Q: The target is the arginine repressor of Lactococcus, or possibly one domain of it. Its sequence is: MKRDKRLEIIKEIVTNNKISTQEELQSLLLERGVEVTQATLSRDIRKLNIIKKRDKGESFYSFLTSGNSKINSDLQLYFYNFVISAKSVGALVVIRTKLGEADVLANALDDERDSRTDILGTIAGADTLLVICASEKAANILTAEIKYILLG

The starting design, a 72-residue minibinder, is: SEESEEELREIKEELRADKIGFALGEEFEKKHPKKPFTLIFHGTEFFVELEGNLYRFFNVEQLRAFLEEASQ

Folding the sequences together gives this model.
Amino acid sequence: MKRDKRLEIIKEIVTNNKISTQEELQSLLLERGVEVTQATLSRDIRKLNIIKKRDKGESFYSFLTSGNSKINSDLQLYFYNFVISAKSVGALVVIRTKLGEADVLANALDDERDSRTDILGTIAGADTLLVICASEKAANILTAEIKYILLG
Amino acid sequence: SEESEEELREIKEELRADKIGFALGEEFEKKHPKKPFTLIFHGTEFFVELEGNLYRFFNVEQLRAFLEEASQ
Repeated sequence: MKRDKRLEIIKEIVTNNKISTQEELQSLLLERGVEVTQATLSRDIRKLNIIKKRDKGESFYSFLTSGNSKINSDLQLYFYNFVISAKSVGALVVIRTKLGEADVLANALDDERDSRTDILGTIAGADTLLVICASEKAANILTAEIKYILLG
Repeated sequence: SEESEEELREIKEELRADKIGFALGEEFEKKHPKKPFTLIFHGTEFFVELEGNLYRFFNVEQLRAFLEEASQ
């Protein structure tokens, strides 16, 4: 079976079922006539951006949710590589980074500032980036955008 | 071959992370049943959404340390 067709079947199974283990997913694939090793299935899961989510005592495979992000794709890679956590407090977003990388993110955000009315400025320390937003709503939206980048 | 051994090692690391992460998440939820908590497993990495904030951990040791501190 071609890889692309196998990936489509995995997407369908994960979309339509609550699946808690890779063995369970492998069994459902076999029911569809798709025989894969655990190694191949692990690679497919990563390729499809499938994660396991534990929420309210349940664990199951799910897709990373795609959100609308105003941050361009090149900048998204910088955020993914360097950001450790993000928290909003009022109109501020506090971003923790790898040591020495906060200024890289600040400069990248400054390059986009002319096209964004939601960001007023940034202050970078060694491992902390403070983003000053136009409003509390803007800070919450930016924090959600960062969540999307880190998960996806 | 080396490729086969490396693949098996990567899978073992992911399974170990999954098992330990599951136990840590279960323990945290048991201690804090009313605190909103989402644990996301991604390979050998983890994300936690707690009280509207997102945290990233590169291994089970970092996740354990965070959850132990958040249990204070």

Where on the target does it sit?

A: The binder's first helix lies along a basic surface that includes target R43, R46, K52 and R54. Its first strand pairs with the target strand carrying K52 and R54, and its other strands reach the target helix around K147. Nothing here is measured: the structures and all effects on binding are a model's predictions.

Q: The start is the current lead. Binder R56 lies against target I84 and hydrogen-bonds to the backbones of I84 and Y80. Does the R56P variant bind less or more avidly?

A: About equally, by prediction, so the lead stays. The pose shifts, bringing P56 against target A144 and binder L54 against A144 and Y148, while binder E49 loses its salt bridge to target K147. Gains and losses may cancel.

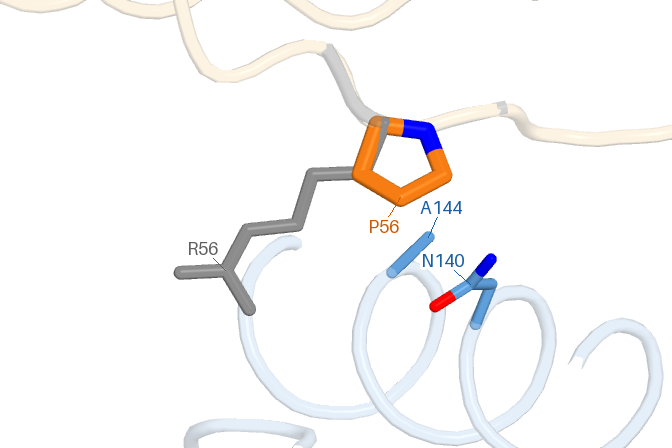
R56P near target N140 and A144, with the old binder laid onto the new pose, the old side chain gray, the new one orange and target residues blue. Each close-up shows one of several predicted models, with close polar atoms joined by dashes; only those that persist from model to model count as bonds in the text.

Q: Binder T38, in the first strand, rests on target K53 and hydrogen-bonds to D55. Which way does T38R shift affinity?

A: Neither way; predicted affinity is about unchanged, and T38 stays. The model cannot place this variant reliably, so its contacts offer no explanation.

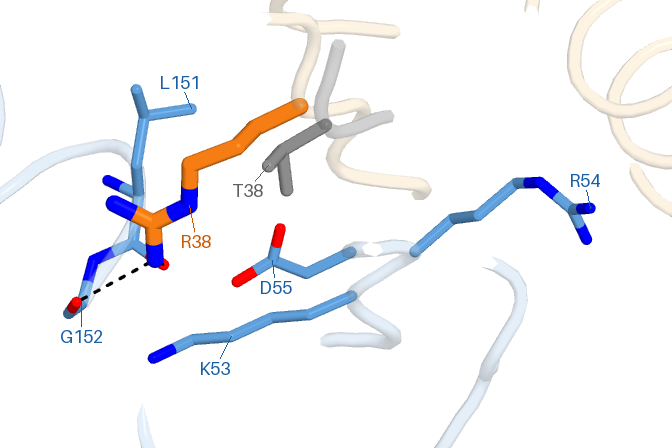
T38R with target K53, R54, D55, L151 and G152.

Q: Binder E29, in the first helix, lies against target R54, forms a salt bridge with it and hydrogen-bonds to the G57 backbone. Is binding impaired by E29R?

A: Yes, predicted binding is impaired, and the swap is dropped. The pose is uncertain, but a positive side chain would plausibly repel target R54.

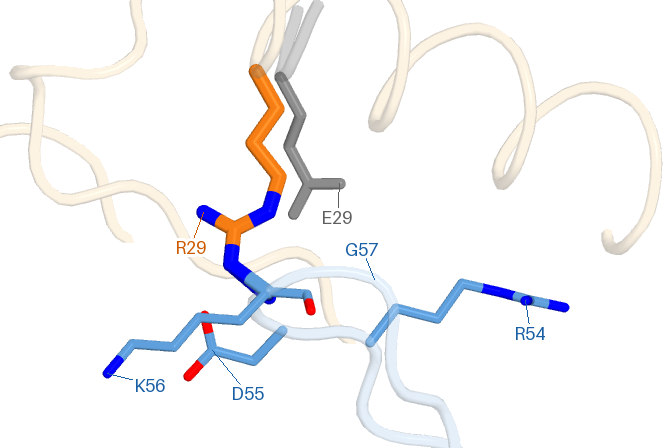
E29R with target R54 through G57.

Q: In the same helix, binder E7 forms a salt bridge with target R43. Does the E7W variant bind less or more avidly than the current lead?

A: Less avidly, the model predicts, so E7 stays. No dependable pose emerges, though losing the charge pair is a likely cost.

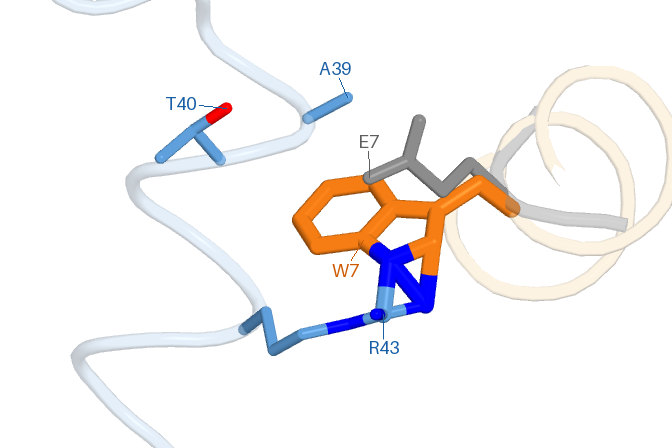
E7W with target A39, T40 and R43.

Q: Binder E26, also in that helix, only grazes target R54, while E29 pairs with it. In which direction do E26Q and E29Y together move affinity?

A: Downward; predicted affinity drops, and neither is kept. The geometry is unresolved. Removing two acids near an arginine may be responsible, but the swaps' effects cannot be separated.

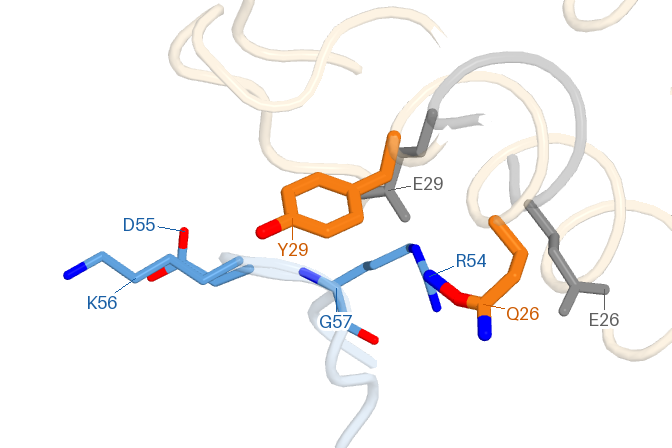
E26Q and E29Y with target R54 through G57.

Q: Binder F58 sits in a loop and just brushes target K98. Does F58W impair binding?

A: No, predicted binding is preserved, and the lead is unchanged. The larger ring settles against target K98, apparently to little benefit.

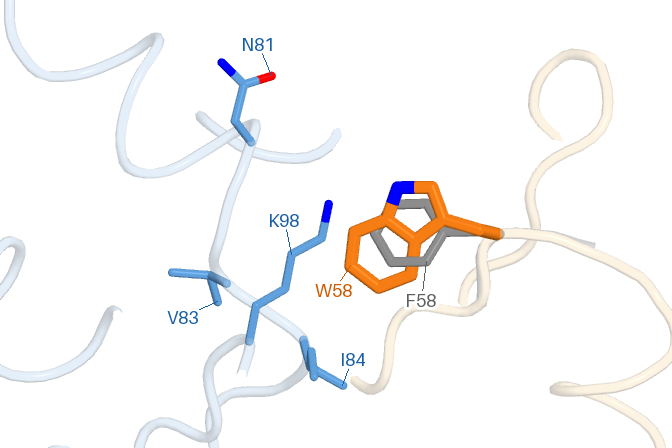
F58W with target N81, V83, I84 and K98.

Q: Binder L54, in the third strand, shares a backbone hydrogen bond with target A86 and leans on K147 and L150. Is the L54M variant a less or more avid binder?

A: It is predicted to be about as avid, so L54 stays. Its pose is uncertain, though one medium-sized hydrophobic side chain may simply stand in for another.

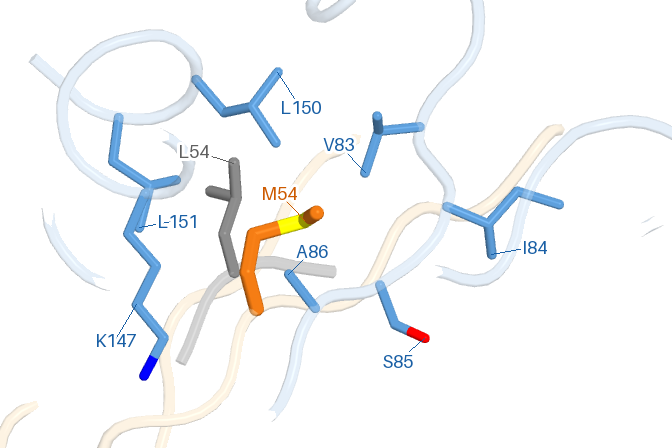
L54M with target residues including A86, K147, L150 and L151.

Q: Which way does affinity go if that leucine becomes aromatic, in L54F?

A: Neither way appreciably, by prediction, and the lead holds. F54 keeps the leucine's contacts and adds target L151, while binder F22 meets target S59. The position seems to tolerate extra bulk without rewarding it.

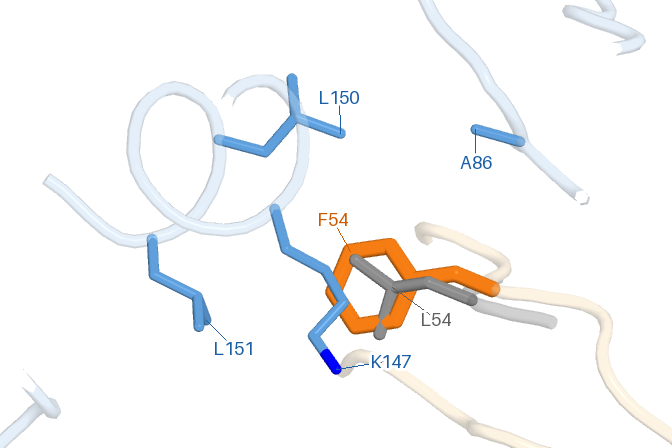
L54F with target A86, K147, L150 and L151.

Q: E7I replaces the binder glutamate that pairs with target R43. Is binding impaired?

A: Yes, in the prediction, so the swap is discarded. There is no reliable pose, but isoleucine and tryptophan differ greatly in shape and both fare worse, which points to the missing negative charge.

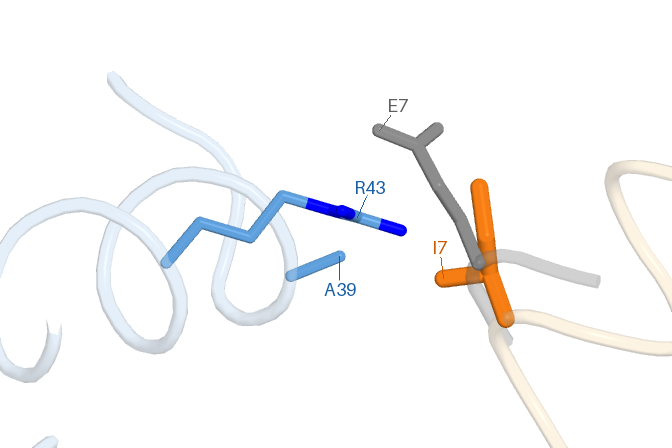
E7I with target A39 and R43.

Q: R56Y replaces the binder's third-strand arginine, which contacts target Y80 and I84. Does this variant bind less or more avidly?

A: Far more avidly, by prediction, and it becomes the current lead. The pose shifts so that binder Y56 and F47 both rest on target A144 and K147, and binder H42 reaches L151. Some contacts go, including binder E49's salt bridge to K147. Proline also shifts the pose, without a gain, so the likely advantage is an aromatic ring covering the small alanine and the lysine's hydrocarbon stem.

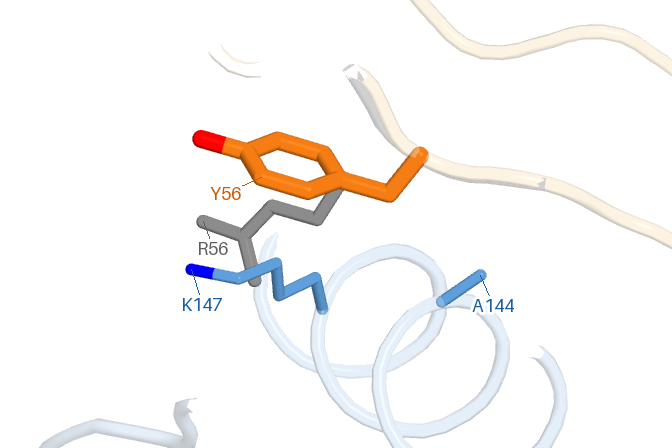
R56Y with target A144 and K147, the old binder laid onto the new pose.

Q: Binder E26 skims target R54, and binder F37, in a loop, skims R54, D55 and K56. Which way do E26L and F37L together shift affinity?

A: Downward, the model predicts, so both are dropped. The leucines make the same faint contacts. Binder D18 and F22 gain some packing, while binder E29 no longer lies against target R54. A poorer setting for that arginine may matter, but neither swap can be singled out.

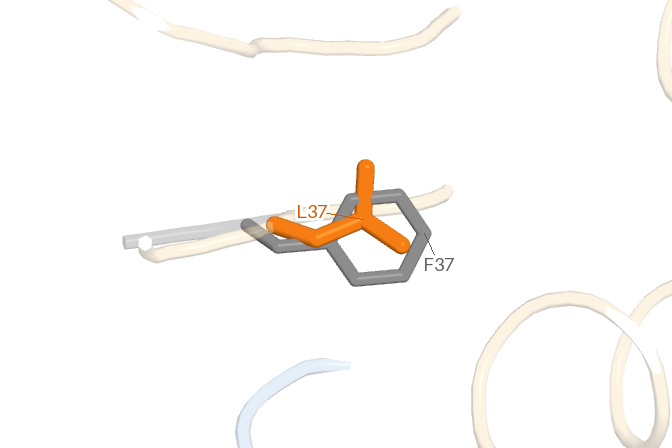
F37L, with no target residue near enough to be drawn.

Q: Does E29N, which removes the binder's salt bridge from position 29 to target R54, impair binding?

A: No, binding is predicted to be preserved, and the lead keeps E29. N29 hydrogen-bonds to target R54, as does the backbone of binder G25, and binder E26 takes up a salt bridge with it. The neighbors seem to compensate.

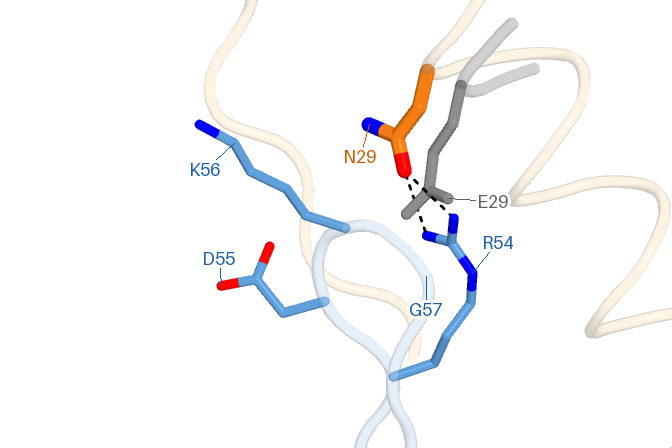
E29N with target R54 through G57.

Q: Binder E3, in the opening loop, hydrogen-bonds to target T37 and lies against T37 and A39. Does the E3F variant bind less or more avidly?

A: More avidly, by prediction, making it the current lead. F3 spreads over target A39, T40 and R43. That arginine also gains salt bridges from binder E10 and E14 and contact with binder I11. The ring probably helps seat the binder against this target helix.

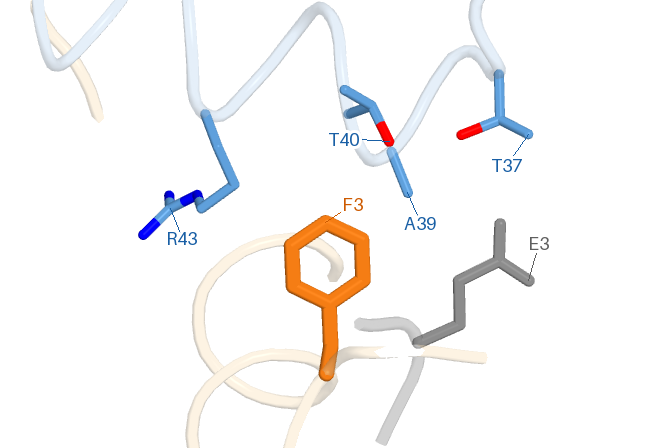
E3F with target T37, A39, T40 and R43.

Q: Binder F41, in the first strand, rests on target K52 and pairs with its backbone. In which direction does F41Q move affinity?

A: Upward; predicted affinity rises, and the swap is carried forward. Q41 keeps only the backbone bond, but binder D18 and F22 now press against target K52, with F22 also reaching K53. Binder I40 loses target L64, and binder E49 its hydrogen bond to N68. Removing the ring may let the binder's helix close in on the target strand.

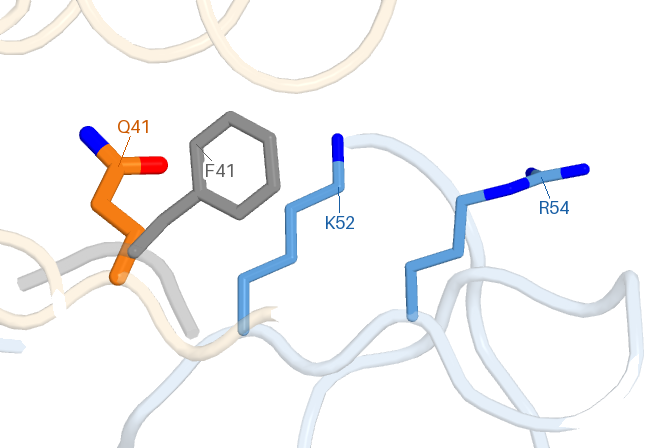
F41Q with target K52 and R54.

Q: Next door, binder I40 nestles against target I51 and K53. Is binding impaired by I40N?

A: Yes, severely, in the prediction, so I40 stays. N40 touches the same two residues, and the small changes elsewhere hardly explain such a drop. Probably a polar amide pays to shed its water here and cannot replace isoleucine's hydrophobic contact.

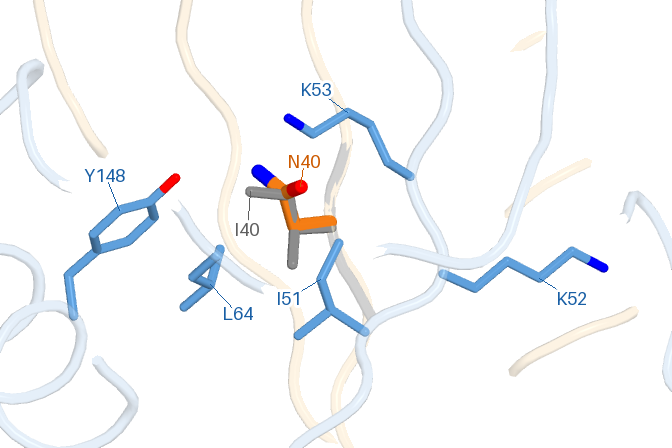
I40N with target I51, K52, K53, L64 and Y148.

Q: Binder L15, in the first helix, scarcely reaches target Q22, Q38 and S42. Is the L15F variant less or more avid than the current lead?

A: About equally avid, by prediction, and it is not adopted. F15 makes fuller contact with target Q22 and Q38, while binder H42 loses a hydrogen bond to target N49. A ring on this polar patch may gain little.

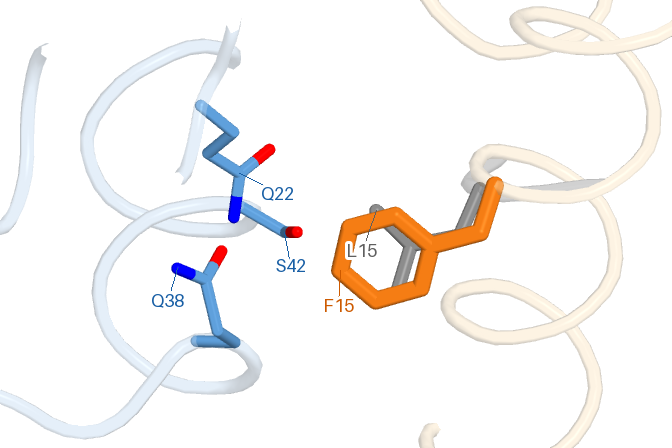
L15F with target Q22, Q38 and S42.

Q: Binder Y56 covers target A144 and K147, while binder F58 now has no steady partner on the target. Which way do Y56W and F58E together shift affinity?

A: Upward, the model predicts, and both join the current lead. W56 covers the same pair, E58 makes no lasting contact, and binder E14 loses its packing against target R46. A broader ring may fit better, or the added acid may suit a target surface rich in basic residues. Neither swap is tried alone, so neither gets the credit.

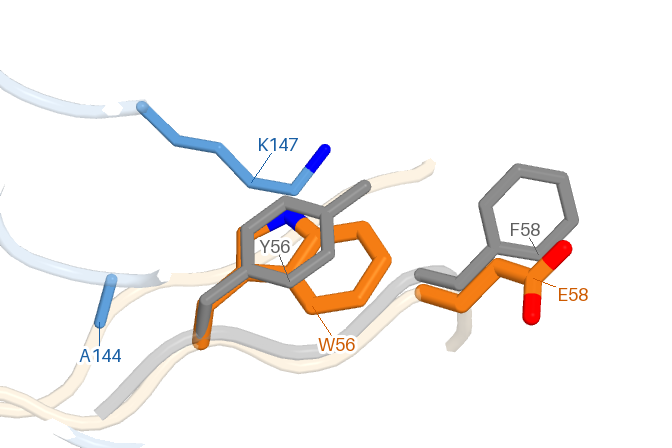
Y56W and F58E with target A144 and K147.

Q: Binder G25, in the first helix, is just within reach of target R54. Does G25A impair binding?

A: No, predicted binding is preserved, and G25 stays. A25 remains marginal. Binder F22 gains target S59, while binder E26 comes away from R54 and binder E29 loses its bond to G57. Alanine generally favors helices, which may offset those losses.

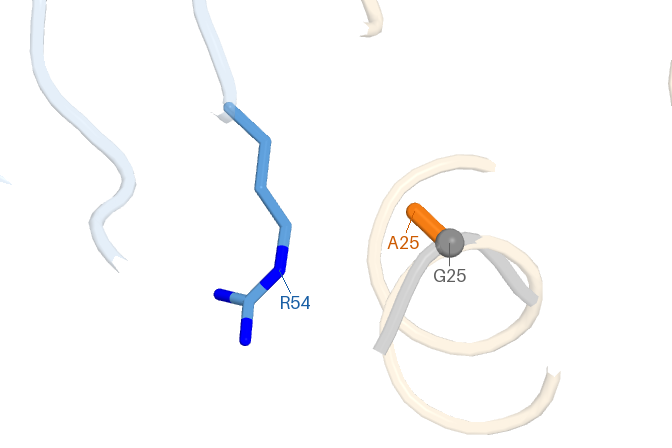
G25A with target R54.

Q: Binder E29 still lies along target R54, pairing with its charge and bonding to G57. Does the E29D variant bind less or more avidly?

A: About equally, by prediction, so the lead stands. The shorter D29 keeps only the salt bridge. Together with the asparagine variant, this suggests that a polar partner for target R54 matters more than its exact reach.

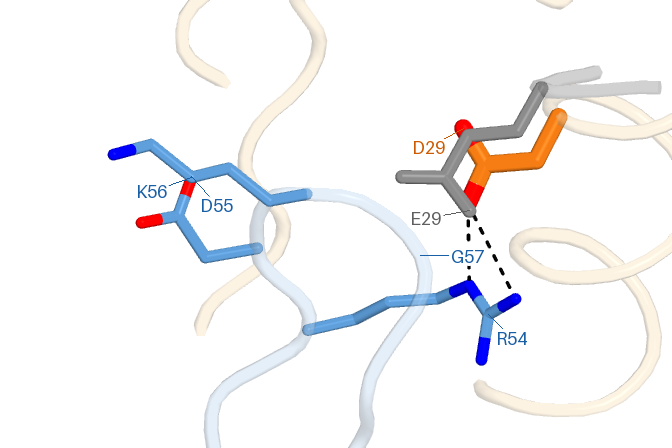
E29D with target R54 through G57.

Q: Which design comes out best overall?

A: The one carrying E3F, F41Q, R56W and F58E relative to the start. It is predicted to bind far better than the starting design, with a confidently modelled interface. Its sequence is: SEFSEEELREIKEELRADKIGFALGEEFEKKHPKKPFTLIQHGTEFFVELEGNLYWFENVEQLRAFLEEASQ

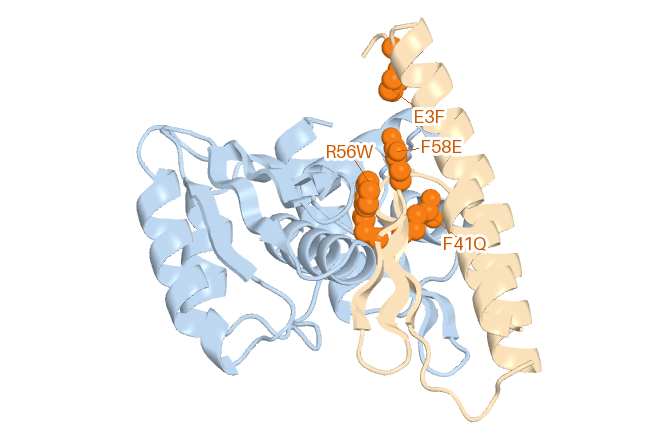
The whole final complex, with the target pale blue, the binder pale orange and side chains that differ from the start as orange spheres.

Q: So what does this target want from a binder?

A: The predictions favor a helix that offers acids to the target's basic residues: binder E7 to R43, E10 and E14 to R46, D18 to K52, and E29 to R54. Aspartate or asparagine also serves at position 29. Just ahead of that helix, they favor phenylalanine at binder position 3, over target A39, T40 and R43.

In the middle, binder L39 and Q41 pair backbone to backbone with target R54 and K52. Between them, position 40 appears to need a hydrophobic side chain against target I51, whereas position 41 does better with glutamine than phenylalanine. On the target helix bearing A144, K147 and Y148, the predictions favor an aromatic ring at binder position 56, supported by binder F47 and L54.

They disfavor a polar replacement for binder I40, hydrophobic replacements for E7 and a positive charge facing target R54. Both double swaps that remove binder E26 also fare worse, though the cause is not isolated. Extra bulk at binder positions 15, 54 or 58 brings no predicted gain.